# Designing a minibinder against a flavin reductase like protein

The target is a flavin reductase like domain-containing protein from Alphaproteobacteria.

Target sequence: MSADFSALVDPDLSNAFRQAMRSVASAVYLITARGPEGDVGMTATAACSLSFAPMSVLISVNTSASMPRTLEATGRFVLNVLSQEDEAVASAFGSAAGRDSRFVDGDWYDLDGMPARRSSSSSISCEGGGMMEFGTHRIYAGAVRHVDNRAGLTELLYCNGAFRTLGN

Starting binder: MRLERVRIRIVALDRGRRRVLWFNADLDPETGEITLRFGPARRRVRPRSLRELMREAMPVFFGMPLELFFPEDARVRAEIEYRPAD

The predicted pose of the binder on its target:
């Protein structure tokens, strides 16, 4: 008798896990890149620093998203740490419904040949070094090439289905 | 002889499960020597097997040991994708 992998999914555990992760206050990032067919971006919360030798980050991207196609083609991306000014941008890149409002305002600039968000608290240009596929996601390791930091901004957070900021 | 910029793609197949790993490297076409390339970091490796190559690469690119992601008994194969220079 062989186990059915679909029978190993406990819906109560799955729902509990989803609820727990929804409650975590997470920084909101925008991953941007320039691909063969134009500029692309996606809103993300699954990013973190990896190492300082070399200076590097990890990002985790659902395999069903469009971003992996550009990352596989170019190996390069920008990680934008979004700020309180970026709620509309985070929404526009967080779903297909916002597709037509992307890259249209004047708060974009070129960082190492890729679009970067001027209103973000930081923009980090990365050269991808490797990818590891795990389950529903691909993890990309990026070595840091350039960093633009901006003072006077409050980082954007996401928690319990809502954008938030730390208090003034 | 110029080094060839490559992406080494590794596919592990074990009991119907597919796992994929790739990483950037430079390949010496005359000797077959591999230099792992991650930003400014370079690591020349002399693996005696594909699994040994993976064991060298995982810490370089992901900061973790191979055994966290690939069962010891998984069959693995490599594909080499030649990449244009920067």
């Amino acid at each position: 008798m062989s186990a059915d992998f679909s029978a190993l999914v406990d819906p109560d555990l799955s729902n509990a896990f989803r609820q727990a992760m929804r409650s975590v206050a997470s920084a909101v990032y925008l991953i941007t890149a320039r691909g063969p067919e134009g500029d692309v971006g996606m809103t993300a919360t699954a990013a973190c620093s990896l190492s300082f030798a070399p200076m590097s980050v990890l990002i985790s991207v659902n395999t069903s998203a469009s971003m992996p196609r550009t990352l596989e083609a170019t190996g390069r991306f920008v990680l934008n740490v979004l700020s309180q000014e970026d709620e509309a941008v985070a929404s526009a890149f967080g779903s297909a419904a916002g597709r037509d409002s992307r890259f249209v305002d004047g708060d974009w600039y070129d960082l190492d040949g890729m679009p970067a968000r001027r209103s973000s608290s930081s923009s980090i240009s990365c050269e991808g070094g490797g990818m590891m596929e795990f389950g529903t996601h691909r993890i990309y390791a990026g070595a840091v090439r350039h960093v633009d930091n901006r003072a006077g901004l409050t980082e954007l957070l996401y928690c319990n289905g809502a954008f938030r900021t730390l208090g003034n | 002889m110029r080094l060839e910029r490559v992406r080494i793609r590794i596919v592990a197949l074990d009991r119907g499960r597919r796992r994929v790993l790739w990483f950037n490297a430079d390949l010496d076409p005359e000797t077959g020597e591999i230099t792992l390339r991650f930003g400014p970091a370079r690591r020349r490796v002399r693996p005696r097997s594909l699994r040994e190559l993976m064991r060298e690469a995982m810490p370089v690119f992901f900061g973790m040991p191979l055994e966290l992601f690939f069962p010891e008994d998984a069959r693995v194969r490599a594909e080499i994708e030649y990449r244009p220079a920067d």

All structures and effects on binding here are computed, so they are plausible estimates rather than measurements.

## The helix and its surroundings

What happens when the starting binder takes A41V in strand 4 and F62L in its helix?

The variant is predicted to be very damaging and is dropped. Originally, A41 touches target P54, while F62 lies against target G130, M131, M132 and A141. The variant cannot be placed reliably on the target, so its contacts are unknown. Leucine may cover this nonpolar patch less well than a flat ring, although either substitution could be responsible.

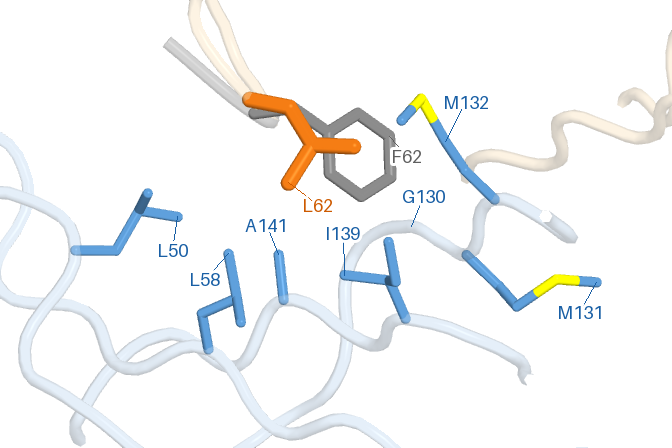
Binder F62L near target L50, L58, G130 to M132, I139 and A141, with the old side chain gray, the new one orange and target residues blue. Each close-up shows one of several predicted models, with close polar atoms joined by dashes; the text goes by what most predictions agree on, which may be fewer bonds.

How does F62Y fare, paired with F69M in a binder loop?

It comes out far behind the start in the prediction, again without a dependable bound structure. Tyrosine may force a hydroxyl into the nonpolar surroundings of F62, while methionine removes the ring that F69 rests on target M132 and F134. Neither substitution is kept.

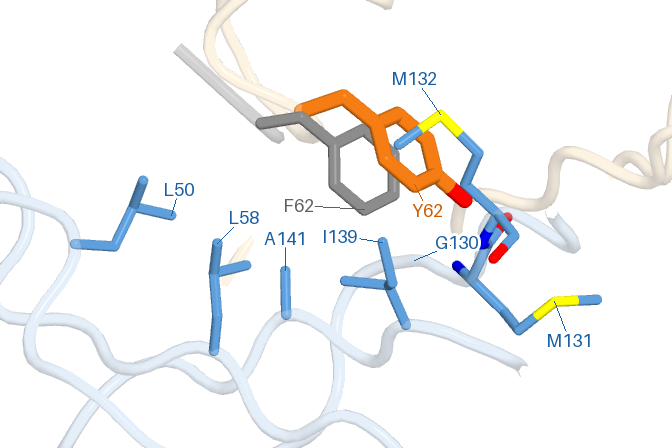
Binder F62Y, overlaid on the earlier design's pose, near target L50, L58, G130 to M132, I139 and A141.

What follows from F23H in binder strand 2 and F61N in the helix?

The result is a large predicted loss, so the start remains the working design. F23 only grazes target G129 and G130, whereas F61 rests on G129. Glycine leaves backbone exposed for a ring to cover, which asparagine would probably do poorly. The polar replacements might also disturb the binder's fold, but no trustworthy complex emerges to show either effect.

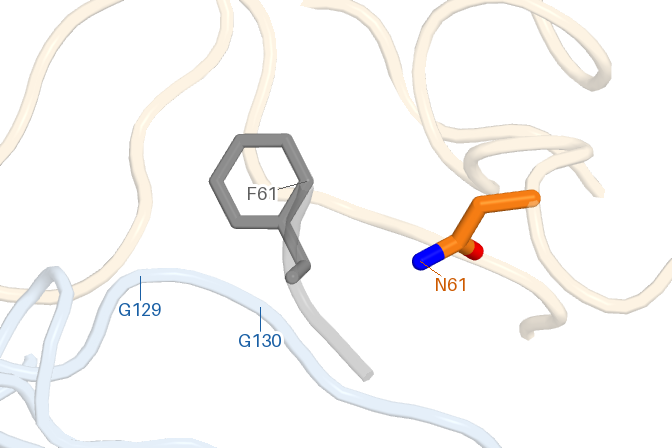
Binder F61N, overlaid on the earlier design's pose, beside target G129 and G130.

## The paired strands and flanking loops

What is the effect of R9N in binder strand 1 with V20H in strand 2?

The pair is predicted to be tolerated, with no clear change, and is not adopted. N9 loses the arginine's salt bridge to target E72. H20 keeps valine's contact with target M131 and its backbone hydrogen bond to E133, and now also leans on E133, while binder L21 meets target M132. Pairing between backbones can accept different side chains, which may explain the tolerance.

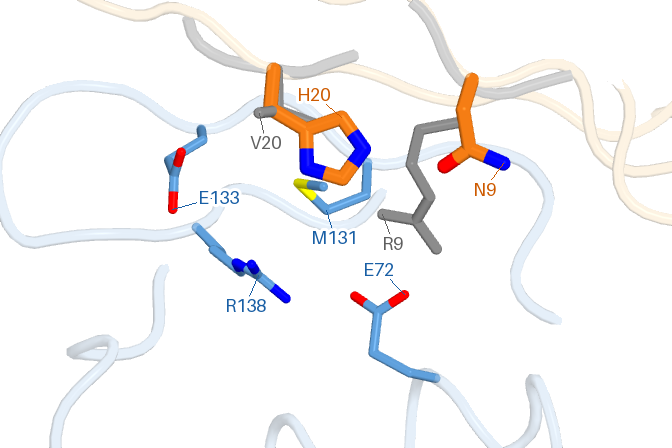
Binder V20H and R9N with target E72, M131, E133 and R138.

How do the binder loop substitutions G63K and F69Y compare with the start?

They come out ahead in the prediction and enter the working design. Where glycine had no lasting contact, K63 lies along target L50 and S51 and hydrogen-bonds to the backbone of A53. Y69 stays on target M132 but trades F134 for E133, bonding to its backbone. Binder L21 and M64 also reach target M132 as binder M58 withdraws. Both new side chains combine a packing surface with a hydrogen-bond donor, so either could supply the gain.

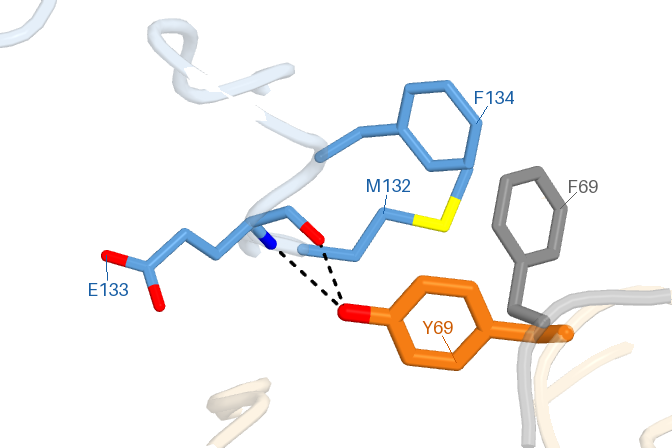
Binder F69Y beside target M132, E133 and F134.

What comes of adding A41L in binder strand 4 and L66A in a loop?

This is predicted to be advantageous, and both are carried forward. L41 touches target P54 as alanine did, perhaps covering more of the proline ring. Position 66 has no stable target contact before or after. Elsewhere, binder R18 gains a salt bridge to target E133 and F62 reaches target I139, while binder L21 and N24 lose packing against target M132 and G129, respectively. Since position 41 accepts leucine, F62L becomes the likelier culprit in the earlier A41V variant.

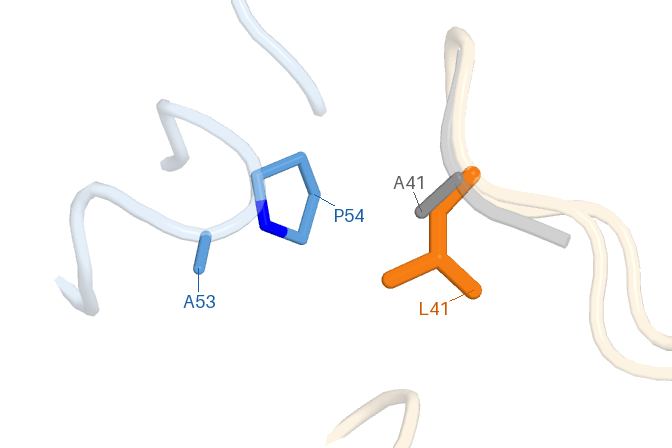
Binder A41L beside target A53 and P54.

Suppose the binder takes A12D in strand 1 and the loop reversion K63G: what then?

A large predicted loss follows, and the working design stands. Position 12 makes no regular target contact in either form, but G63 gives up the hold on target L50, S51 and A53. Binder W22 also leaves target Y140, and F62 leaves target L58 and I139, although binder L21 and N24 regain their packing. Removing the lysine is the more visible explanation, though aspartate could also unsettle strand 1.

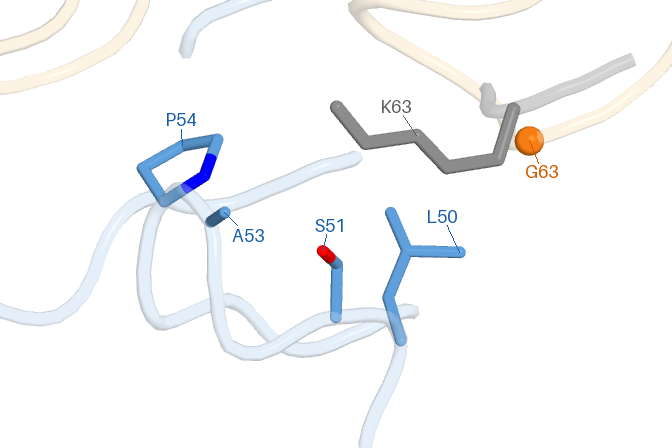
Binder K63G with target L50, S51, A53 and P54.

## Strands 1 and 2

How does the binder respond to R18Q and F23Y, both in strand 2?

The variant comes out behind in the prediction and is set aside. Neutral Q18 only brushes target E133, where arginine formed a salt bridge. Y23, like phenylalanine, hardly reaches target G129 and G130. Binder V20 adds a hydrogen bond to target E133 and L21 meets target M132, but the lost charge pairing plausibly outweighs these.

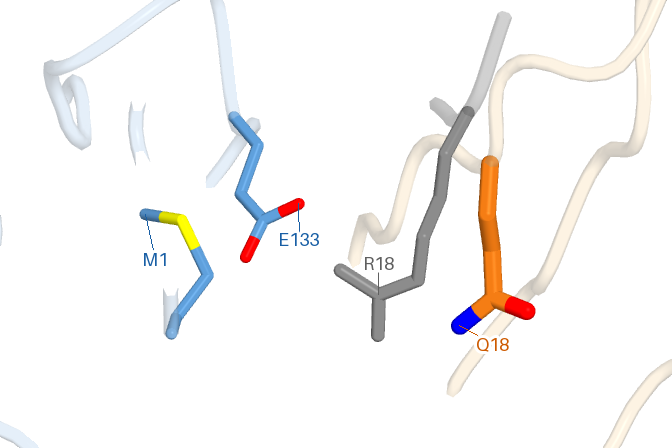
Binder R18Q with target M1 and E133.

What do R7P in binder strand 1 and L21Q in strand 2 do together?

They are predicted to be severely damaging and are discarded, with no reliable placement on the target. In the working design, R7 holds target E72 through a salt bridge and a hydrogen bond to its backbone. Proline can supply neither and tends to disrupt strands. L21 only skims target M131 and M132, though it may help support the binder's own structure.

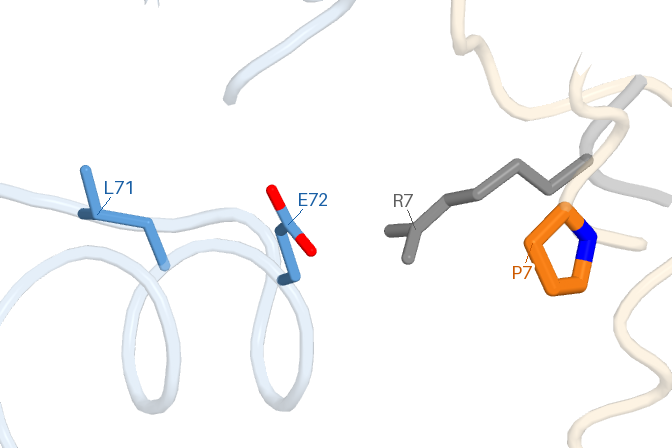
Binder R7P beside target L71 and E72.

And if L21Q is paired with R7K instead?

This too is a large predicted loss, with no settled complex, and is not kept. Lysine preserves the charge but may not reproduce arginine's hydrogen bonding to target E72. Because both variants contain L21Q, a polar residue at binder position 21 is an equally reasonable suspect.

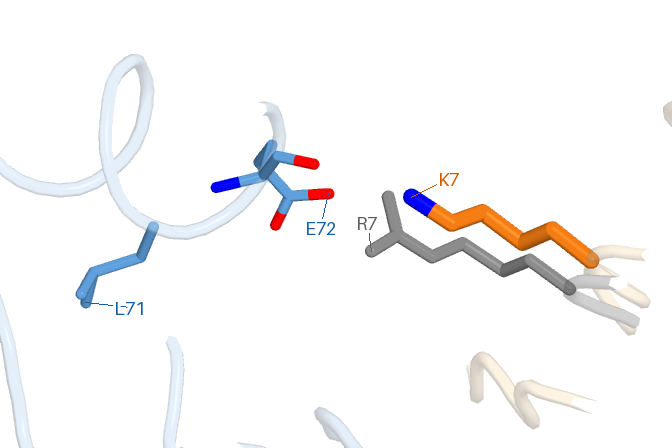
Binder R7K, overlaid on the earlier design's pose, beside target L71 and E72.

## The rim of the interface and beyond

What is the outcome of E72P in one of the binder's own loops, with V76A in its strand 5?

It is a predicted gain, and both substitutions join the working design. Neither position has a persistent target contact before or after, so the contacts do not explain the result. Proline might stiffen the loop in a useful shape, but that is conjecture.

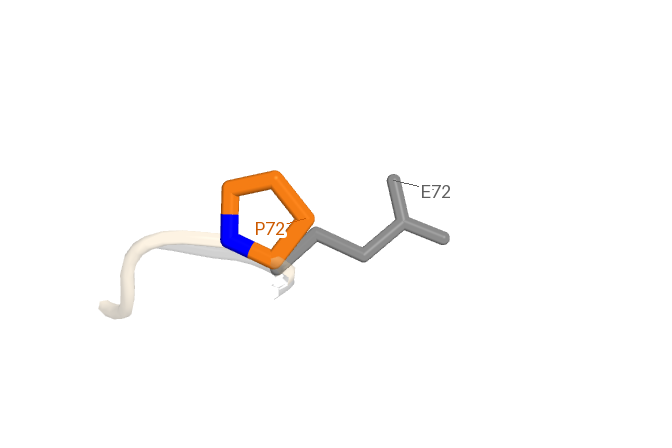
Binder E72P, with no target residue close enough to be drawn.

Where do V20K in binder strand 2 and the loop substitution Y69V leave the design?

They leave it behind in the prediction, so neither is retained. K20 maintains the backbone pairing and packing with target E133 but brings a positive charge near target R138. V69 still touches target M132, yet loses tyrosine's packing and hydrogen bond with E133. Binder R18 loses its salt bridge too, although R9 gains one with target E72 and binder L21 and N24 add packing. Repulsion and the shorter loop side chain could each contribute.

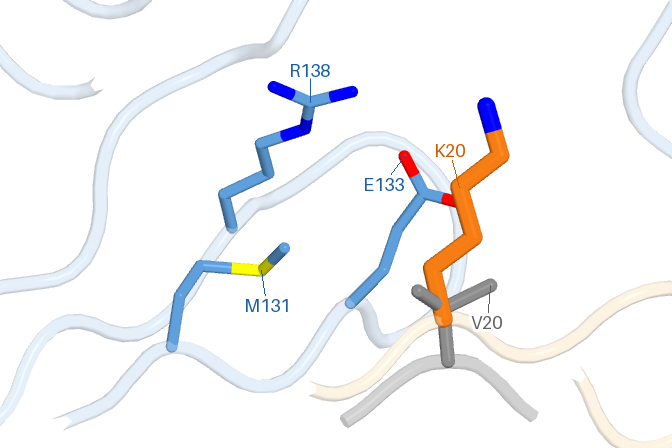
Binder V20K with target M131, E133 and R138.

What about L41Y in binder strand 4 with M58L in the helix?

The pair is predicted to be damaging and is left out. Y41 still contacts target P54, but neighboring binder P40 no longer does, suggesting that the larger ring shifts the local fit. Binder position 58 only grazes target M132 with either side chain, so any effect there may be internal to the binder.

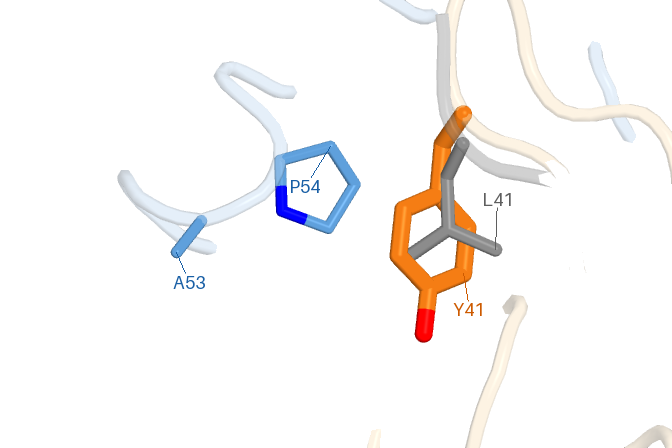
Binder L41Y beside target A53 and P54.

## Around target L50, P54 and G129

How does the binder fare with R7K in strand 1 and F38T in strand 3?

It falls far behind the working design in the prediction. F38 spreads across target L50, P54, S56, G129 and A141 to A143, of which the small, polar threonine retains only P54. K7 scarcely reaches target E72, and binder W22 loses its hydrogen bond to that residue and its packing on target G130 and Y140. Both substitutions appear to weaken anchoring points, and neither is kept.

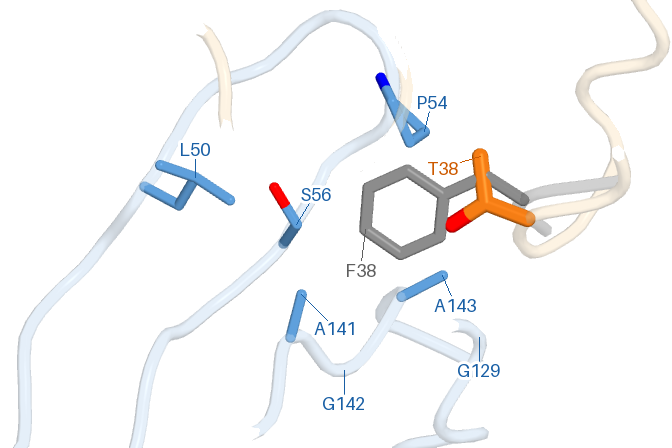
Binder F38T with target L50, P54, S56, G129 and A141 to A143.

What if binder strand 3 takes F38L, alongside K63G in the loop?

The predicted loss is again large, and the variant is dropped. L38 reaches only target P54 and A143, suggesting that a nonpolar side chain needs the ring's breadth to span this patch. G63 again forfeits the lysine's contacts, and binder F62 slips off target L58. Since K63G has already accompanied a large loss, the share due to F38L is uncertain.

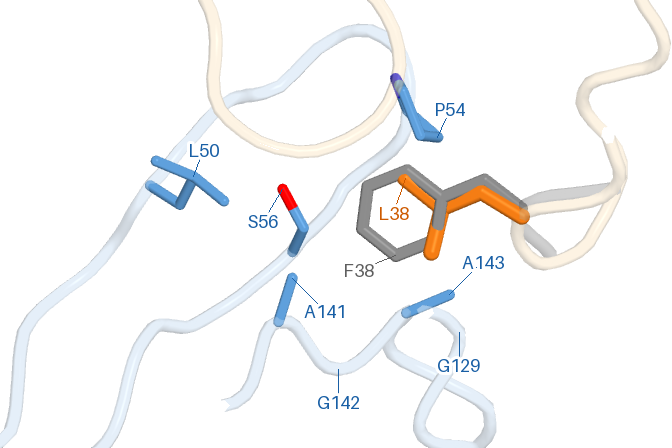
Binder F38L with target L50, P54, S56, G129 and A141 to A143.

What results from R7Y in binder strand 1 and the loop charge reversal K63E?

The combination is predicted to be highly damaging and is rejected. Y7 abandons target E72 for hydrogen bonds to the backbone of T74 and G75. E63 bonds to target S51 but lacks lysine's packing and its bond to the A53 backbone, presumably because glutamate cannot donate to a carbonyl. Binder W22 loses its bond to target E72 and its contact with Y140, and F62 leaves target L58. New contacts from binder R9, N24 and F61 apparently do not compensate.

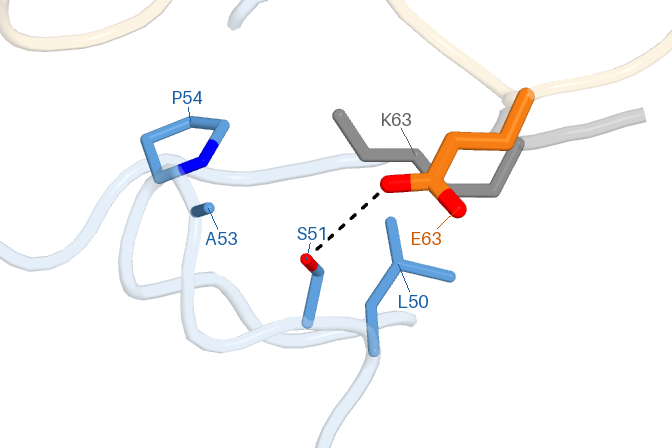
Binder K63E with target L50, S51, A53 and P54.

How do P40K in a binder loop and F61Y in the helix affect the prediction?

They come out about level, and the working design is unchanged. K40 loses proline's contact with target P54, while Y61 covers target G129 as phenylalanine did. Set beside the F61N variant, this suggests that position 61 benefits from a ring and has room for a hydroxyl.

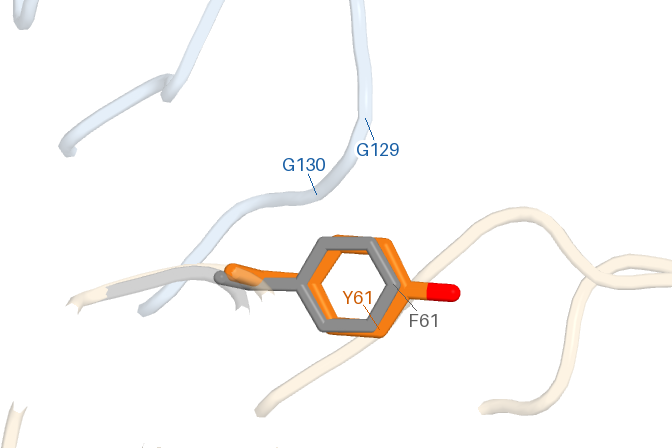
Binder F61Y beside target G129 and G130.

What happens with R19L in binder strand 2 and K63V in the loop?

The variant shows a large predicted loss and is not adopted. L19 loses arginine's packing against target F134. V63 retains target L50 but misses S51 and the A53 backbone, and binder F62 leaves target I139, although L21 gains target M132. Valine seems to replace only some of lysine's nonpolar surface, without its reach or donor group, though R19L may share the blame.

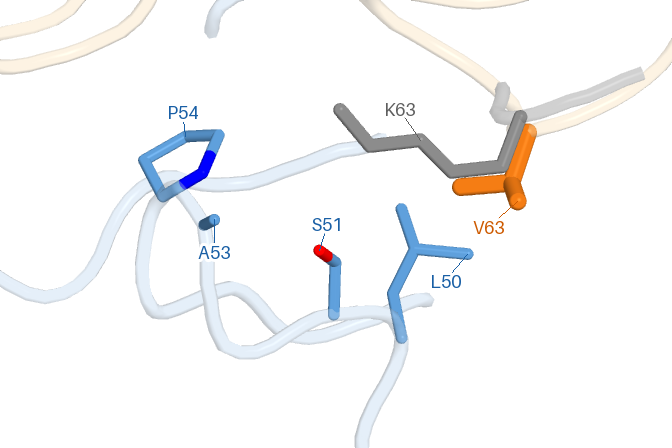
Binder K63V with target L50, S51, A53 and P54.

## The whole interface

The best design carries A41L, K63 from G63K, L66A, F69Y, E72P and V76A, and comes out far ahead of the start, with a confidently predicted interface.

Final binder: MRLERVRIRIVALDRGRRRVLWFNADLDPETGEITLRFGPLRRRVRPRSLRELMREAMPVFFKMPAELYFPPDARARAEIEYRPAD

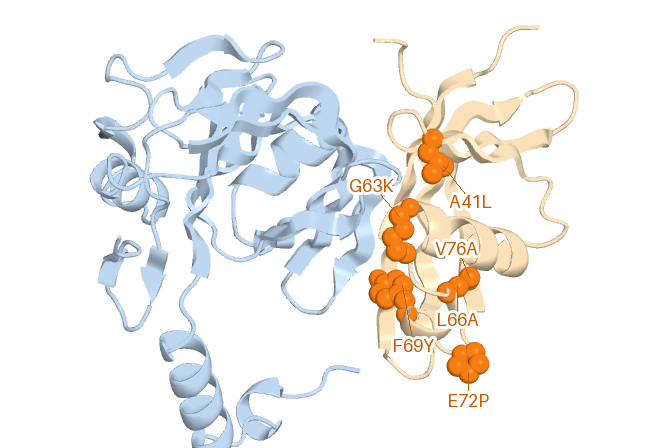
The final complex, with the target pale blue, the binder pale orange and side chains that differ from the start as orange spheres.

The predictions favor a binder strand whose V20, W22 and N24 pair with the backbone of target E133, M131 and G129. Around it, they favor broad rings: W22 over target M131 and Y140, F38 between target P54 and A141 to A143, F62 over target G130 to M132, and phenylalanine or tyrosine at binder position 61. At the edges, they favor long side chains that donate hydrogen bonds or pair charges: binder K63 to the target A53 backbone, Y69 to the target E133 backbone, and R7 and R18 to target E72 and E133, respectively. Leucine at binder position 41 appears to suit target P54.

Because substitutions come in pairs, these individual preferences remain inferences. With that caution, the predictions argue against shrinking binder F38 or Y69, replacing R7, R18, F62 or K63, making position 21 polar, putting tyrosine at 41, or placing a positive charge at position 20 beside target R138.